Scientist: The target is a phage gp6-like head-tail connector protein, or possibly one domain of it. Where does the binder aim?

Colleague: At a surface made of helices and loops. Every structure and outcome we discuss is computed, and none has been verified by measurement.

Scientist: Here is the target: MELYVTLEEVKKSIPGYVDYGKDDDRLTRLIKAAQSNLEKRLQRPLSDDGCLSDEGKLDEALRTAIIVKVATLYDTTSEISYARPYNTGIVEDLITPFIKFRGGSEV

And the starting minibinder, 77 residues long: SAKERIERRLARALREVRRRALRELERVAREVDREVDEILDEIRRAGLSRADKARLVLESAKFWLEARRILREAARQ

Backbone model:
Amino acid sequence: MELYVTLEEVKKSIPGYVDYGKDDDRLTRLIKAAQSNLEKRLQRPLSDDGCLSDEGKLDEALRTAIIVKVATLYDTTSEISYARPYNTGIVEDLITPFIKFRGGSEV
Amino acid sequence: SAKERIERRLARALREVRRRALRELERVAREVDREVDEILDEIRRAGLSRADKARLVLESAKFWLEARRILREAARQ
């Protein structure tokens, strides 16, 4: 699976993150999970031309959605969980224009 | 023994104080979630470009995660 965000930019987006060199494999797995989750939500692969900018790179809104999803997943795997995540849809407005809809039911 | 009974009473009282403190932290966490929702609503209504919206959504997510980190740290105290 191609990754559309780097470990460096993900680490910069996690508040209070300190890089001790221990999270690279974990963060890579989270990026893959976030991208798969996003592709399912969009009903299309991220490689579709409709997901790309004029320069052939993944649209910045979709890249941002991946980064936020990874940062959220990193946080929710912490051992202390005294409050439920509330804003699981925090990126929905960013990704909605890229959702592929079909006429009629696809079930 | 009276000693054991008093020790158990003190332990129970401490556990209750901790429970109350954690419930208050949960209330603050819910207030943070509400603030984020209000910020996202404002972003939606502002008519921003997709690039500006993405930038502000990312900042909102960072605020949310930083606030949760602060609350987690407080819960460990």

Colleague: The model cannot place that binder with confidence. It is our first reference, the best design so far, on which each variant is built and against which it is judged.

Scientist: Is L58F/L71Y/R72N harmful or helpful?

Colleague: Harmful, by prediction. Binder helix 3 gains two aromatic rings and loses a positive charge. Neither design docks convincingly, so contacts cannot tell us why.

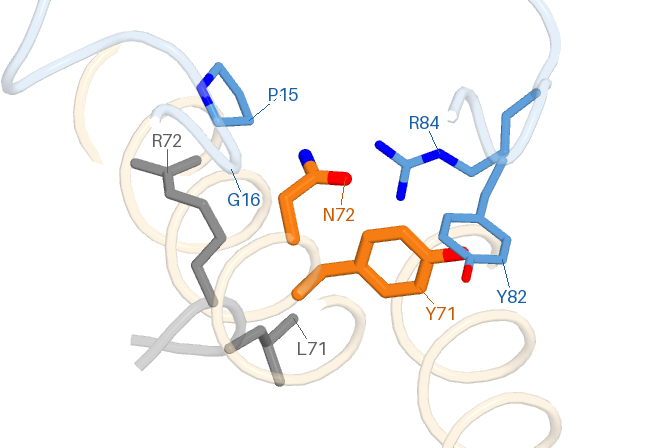
R72N and L71Y near target P15, G16, Y82 and R84, with the old binder overlaid on the new pose, old side chains gray, new ones orange and target residues blue. Here and below, any dashes link polar atoms that lie close in one sampled model; only those that persist from model to model count as bonds in the text.

Scientist: What does E66M/R69S/L71P do to affinity?

Colleague: Lowers it, in the model. Proline may disrupt helix 3, where all three edits sit, but the placement remains too uncertain to say.

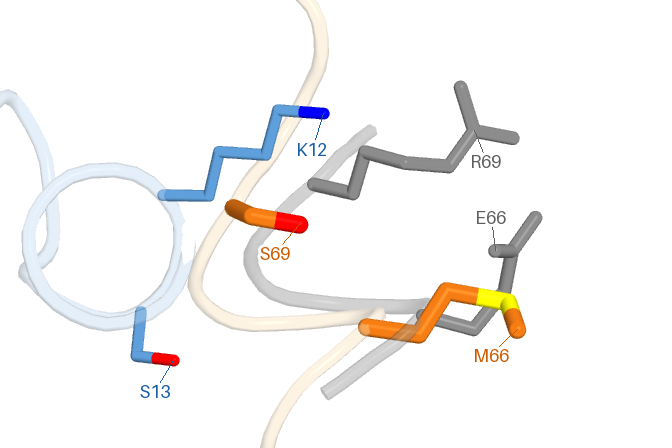
R69S and E66M near target K12 and S13, with the old binder overlaid on the new pose.

Scientist: What happens when R50Y/R69P is introduced?

Colleague: Predicted affinity falls. Helix 3 trades two arginines for a ring and a proline, again without a reliable interface to interpret.

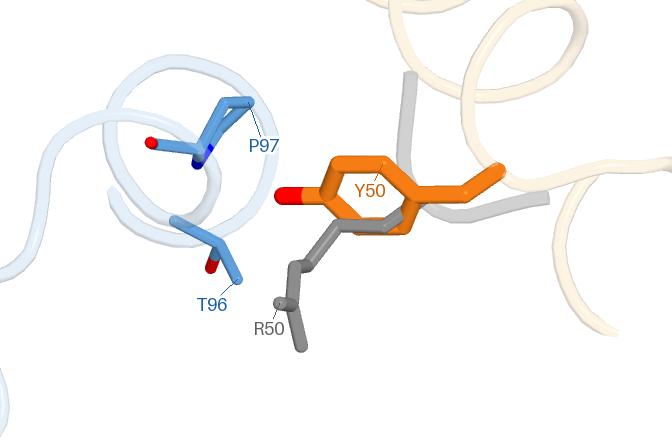
R50Y near target T96 and P97, with the old binder overlaid on the new pose.

Scientist: What's the likely effect of L40F/L58I/R68Q?

Colleague: A predicted loss in binding. Helix 2 gets an aromatic ring, while helix 3 gets a branched isoleucine and loses a charge. Docking stays unresolved, so the starting design remains the reference.

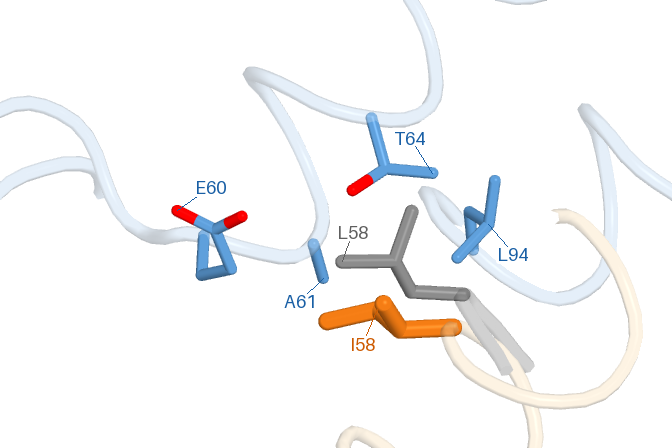
L58I near target E60, A61, T64 and L94, with the old binder overlaid on the new pose.

Scientist: Does L40H/E66S do anything to binding?

Colleague: Yes, it is predicted to strengthen it, and a definite pose emerges. Binder H40, in helix 2, hydrogen-bonds to target Y86 and rests against Y86, N87 and I90. Binder S66, in helix 3, sits against target P15. Histidine can both pack and hydrogen-bond, unlike leucine, and a small serine may fit better beside the proline. Either edit could be responsible, and both go into the new reference.

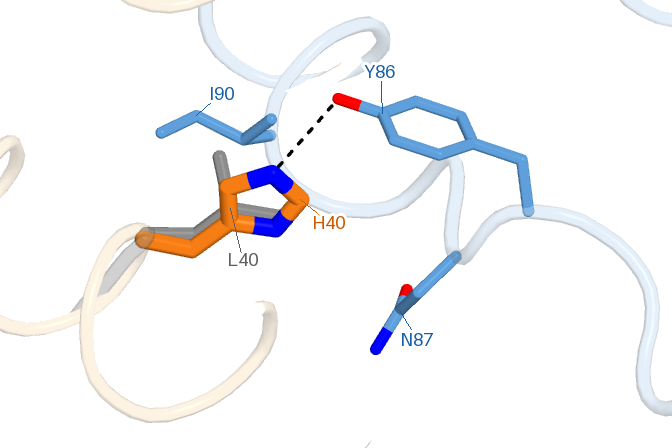
L40H with target Y86, N87 and I90.

Scientist: Is L25V/K53N/R55A harmful or helpful?

Colleague: Harmful, the model suggests. In helix 2, L25 only grazed target I80, whereas valine meets target Y82. In helix 3, however, the shorter N53 hardly reaches target L94, which lysine lay against, and A55 gives up arginine's salt bridge to target E60. Those losses may outweigh the new packing.

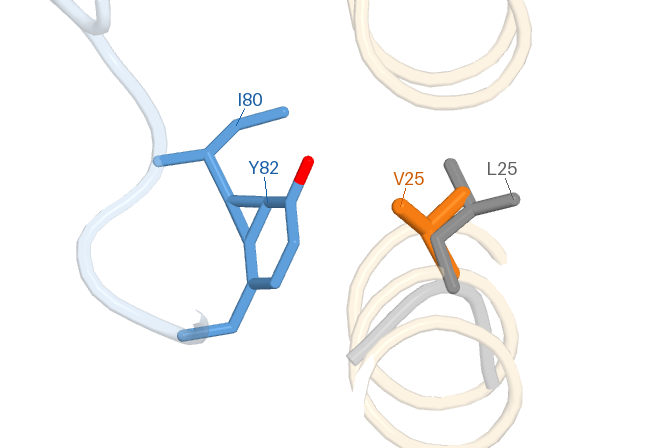
L25V with target I80 and Y82.

Scientist: What does V36Y/A51W/K53Y do to affinity?

Colleague: It is expected to lower it, and the pose becomes uncertain. Binder V36, in helix 2, brushed target Y86. In helix 3, A51 brushed target E60 and K53 lay against target L94. Three large rings may be more than these spaces accept.

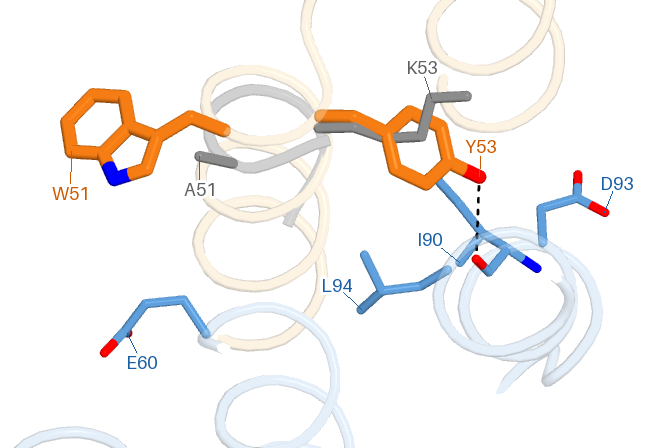
K53Y and A51W with target E60, I90, D93 and L94.

Scientist: What happens with D37I/K53Y/R72E?

Colleague: Computed affinity falls. Binder D37, in helix 2, had a salt bridge to target R84 and a hydrogen bond to N87; isoleucine makes neither and just skims target T88. In helix 3, R72 paired with target D75. Glutamate instead hydrogen-bonds to target S78 and touches Y82, but brings negative charge toward an acidic patch. Binder Y53 keeps the contact with target L94, so the lost charge pairs look the likelier cause.

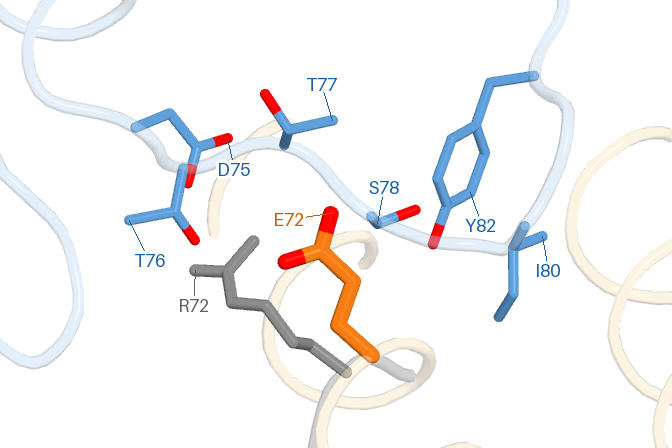
R72E with target D75, S78, I80 and Y82.

Scientist: What's the likely effect of L65A/R69L?

Colleague: Predicted binding weakens, and no dependable pose remains. Both edits sit in helix 3, where L65 nestled among target P15, A71, T72 and D75, and R69 lay over target G16. Alanine probably leaves that hollow underfilled, though R69L may contribute.

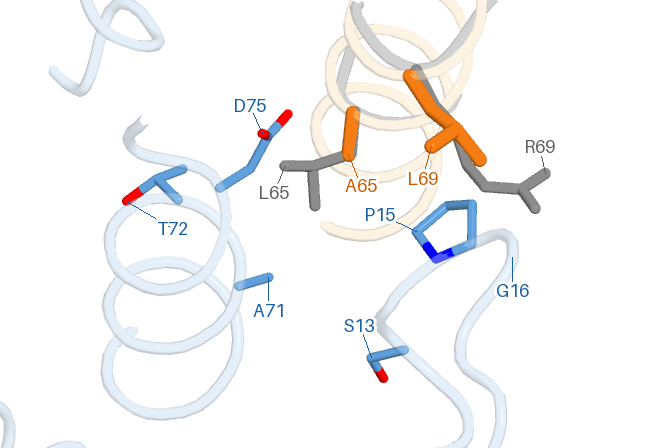
L65A and R69L with target P15, G16, A71, T72 and D75.

Scientist: Does D33T/L58V do anything to binding?

Colleague: Yes, it weakens it greatly in the prediction, and the docking turns unreliable. Binder D33, in helix 2, hydrogen-bonded to target Y82 and formed a salt bridge with R84, which neutral threonine cannot do. Binder L58, in helix 3, lightly touched target S13, T64, I67 and V68. Both replacements also branch close to the backbone, which helices tend to dislike.

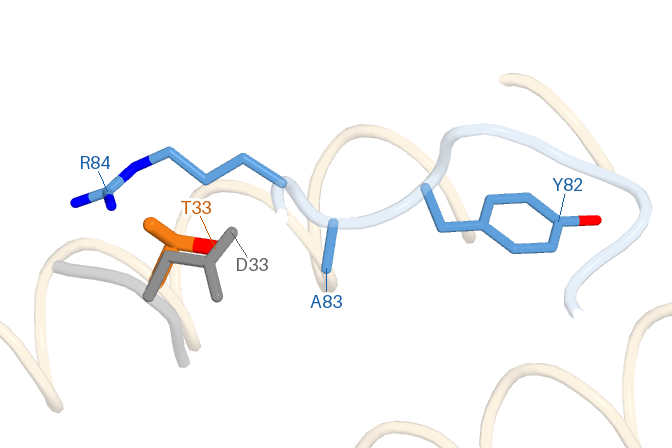
D33T with target Y82, A83 and R84.

Scientist: Is E26Q/S60Y/R76F harmful or helpful?

Colleague: Harmful, as modelled, and the binder no longer settles clearly. E26, in helix 2, touched target I80 and hydrogen-bonded to S81. In helix 3, S60 hydrogen-bonded to target Y86 and R76 grazed target E79. A tyrosine at 60 might crowd the target's own tyrosine, but the edits cannot be separated.

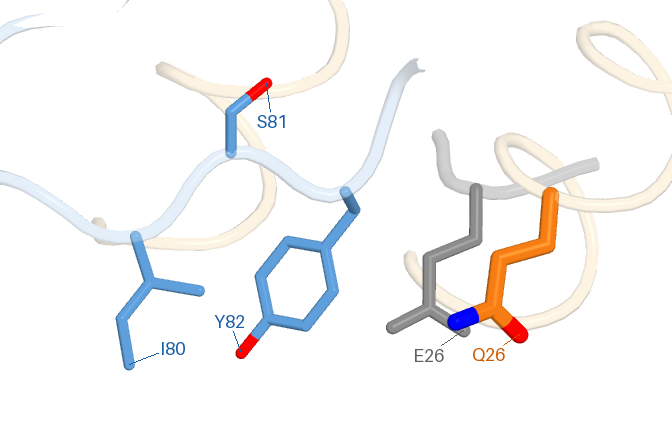
E26Q with target I80, S81 and Y82.

Scientist: What does R44Q/A54Y do to affinity?

Colleague: Lowers it sharply, by prediction, leaving no trustworthy pose. Binder R44, in helix 2, lay on target I90 and paired with D93, a salt bridge glutamine cannot make. Binder A54, in helix 3, fitted against target E60 and L94, where tyrosine may be too bulky.

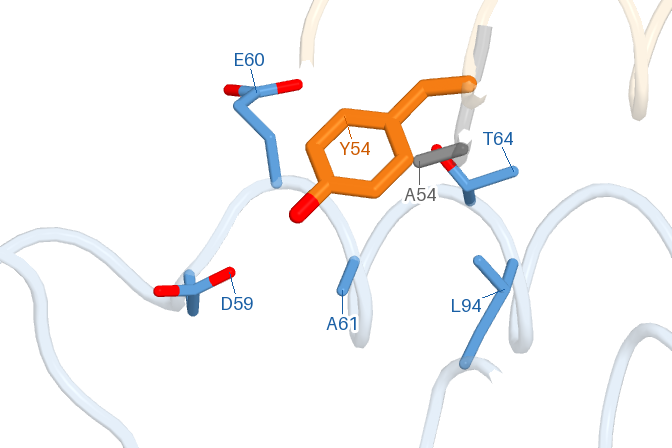
A54Y with target D59, E60, A61, T64 and L94.

Scientist: What happens when L25P/D37E/W64N is introduced?

Colleague: Predicted affinity rises greatly. In helix 3, W64 packed against target T72, P85 and Y86. Asparagine still touches Y86, and now hydrogen-bonds to the backbone of target R84 and Y86. In helix 2, P25 trades leucine's faint contact with target I80 for packing on Y82, and binder E26 and A29 join it there. E37 keeps no lasting contact, giving up aspartate's links to target R84 and N87.

A small polar side chain may suit the loop's exposed backbone better than a large ring, though no edit is isolated. All three carry forward into the new reference.

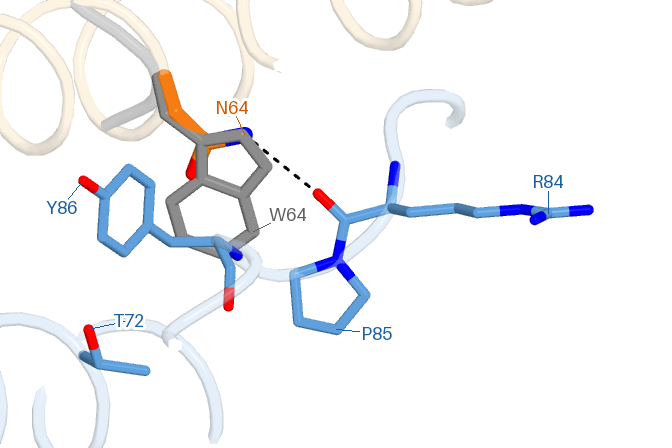
W64N with target T72, R84, P85 and Y86.

Scientist: What's the likely effect of L58Q/R68I?

Colleague: A large loss in binding is expected. In helix 3, R68 paired with target D75, packed along S81, A83, R84 and P85, and hydrogen-bonded to the backbone of A83 and R84. Isoleucine merely rests on target Y86, and binder P25 and E26 come off target Y82. Q58, in the same helix, gains a hydrogen bond to target T64 and firmer packing than leucine had, so losing the arginine's network seems the better explanation.

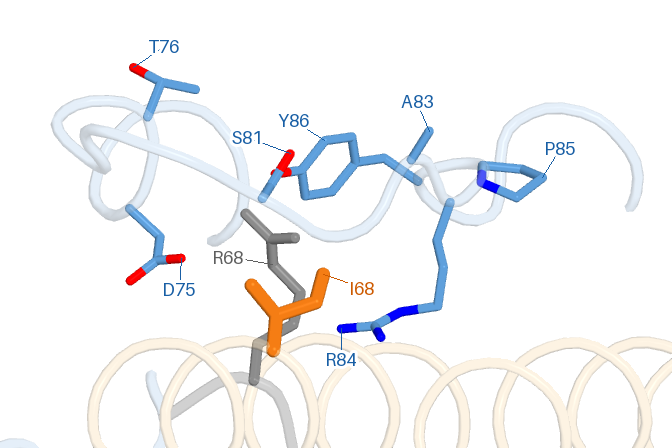
R68I with target D75, S81, A83, R84, P85 and Y86.

Scientist: Does L58S/A61V do anything to binding?

Colleague: Yes, it is predicted to weaken it severely. In helix 3, serine keeps only leucine's light touches on target T64 and V68. Valine meets target V68 and Y86, just as alanine did. Binder V57 loses its backbone hydrogen bond to target Y86, and binder A29 and V32 leave target A83. The extra bulk may displace the loop, although shrinking position 58 could also matter.

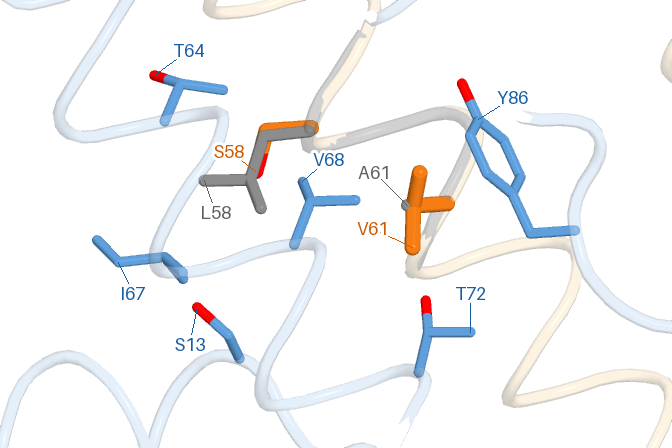
A61V and L58S with target S13, T64, I67, V68, T72 and Y86.

Scientist: Is D33E/H40A harmful or helpful?

Colleague: Neither, according to the model. In helix 2, E33 keeps aspartate's packing and backbone hydrogen bond with target R84, and adds a salt bridge. A40 loses histidine's hold on target Y86 but touches T88 and I90. Gains and losses may cancel, or both edits may simply be tolerated. The reference stays.

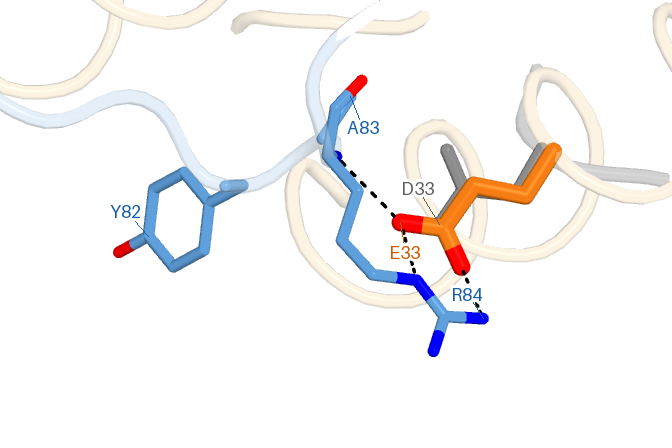
D33E with target Y82, A83 and R84.

Scientist: What does A29V/L65V do to affinity?

Colleague: Lowers it substantially, in the prediction. In helix 2, V29 retains alanine's contacts with target Y82 and A83, but binder P25, E26 and V32 lose theirs, as though valine props the loop away. In helix 3, V65 still touches target P15 and D75 but no longer reaches A71. As with alanine there, a shorter side chain may leave a gap.

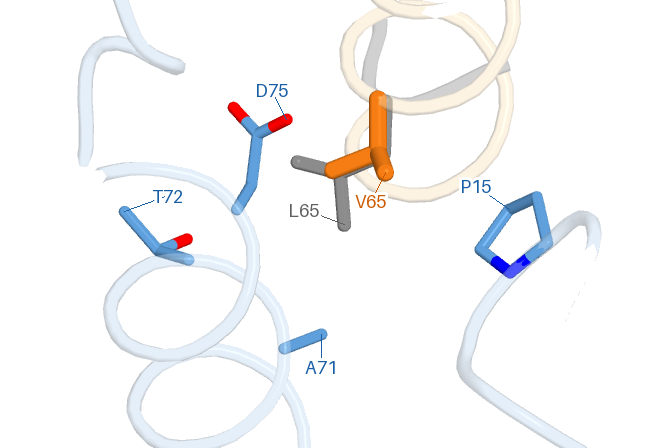
L65V with target P15, A71, T72 and D75.

Scientist: Which design comes out best overall?

Colleague: The one carrying L25P/D37E/L40H/W64N/E66S. It has a confidently modelled interface and is predicted to bind far better than the start: SAKERIERRLARALREVRRRALREPERVAREVDREVEEIHDEIRRAGLSRADKARLVLESAKFNLSARRILREAARQ

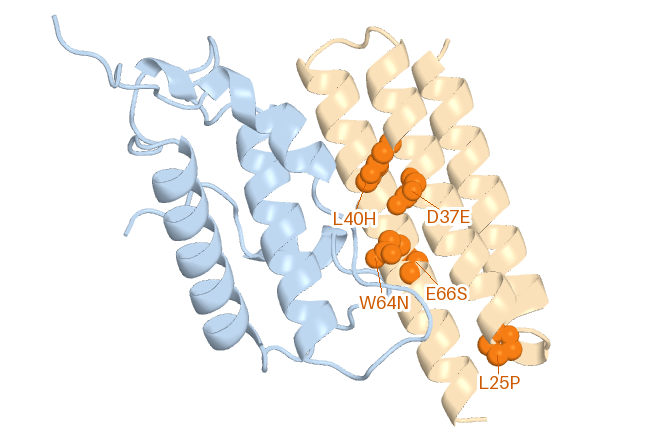
The whole final complex, with the target pale blue, the binder pale orange and side chains that differ from the start as orange spheres.

Scientist: So what does this target want from a binder?

Colleague: The predictions favor helices 2 and 3 cradling the target loop from E79 to Y86. Binder R68 and N64 hydrogen-bond to its backbone, an acidic residue at 33 meets target R84, and P25, E26 and A29 pack against target Y82. Binder H40 and S60 hydrogen-bond to target Y86, though alanine at 40 is tolerated alongside D33E.

Around that loop, they favor binder arginines facing target acids: R68 and R72 with D75, R76 with E79, R44 with D93 and R50 with D59. Leucine at binder 65 fills the space by target P15 and A71, with a small serine beside it at 66.

They lean against enlarging binder positions 29, 54, 60 and 61, shortening the leucines at 58 and 65, or removing the charges at 44, 68 and 72. Since edits always come in groups, each preference for a single position remains an inference.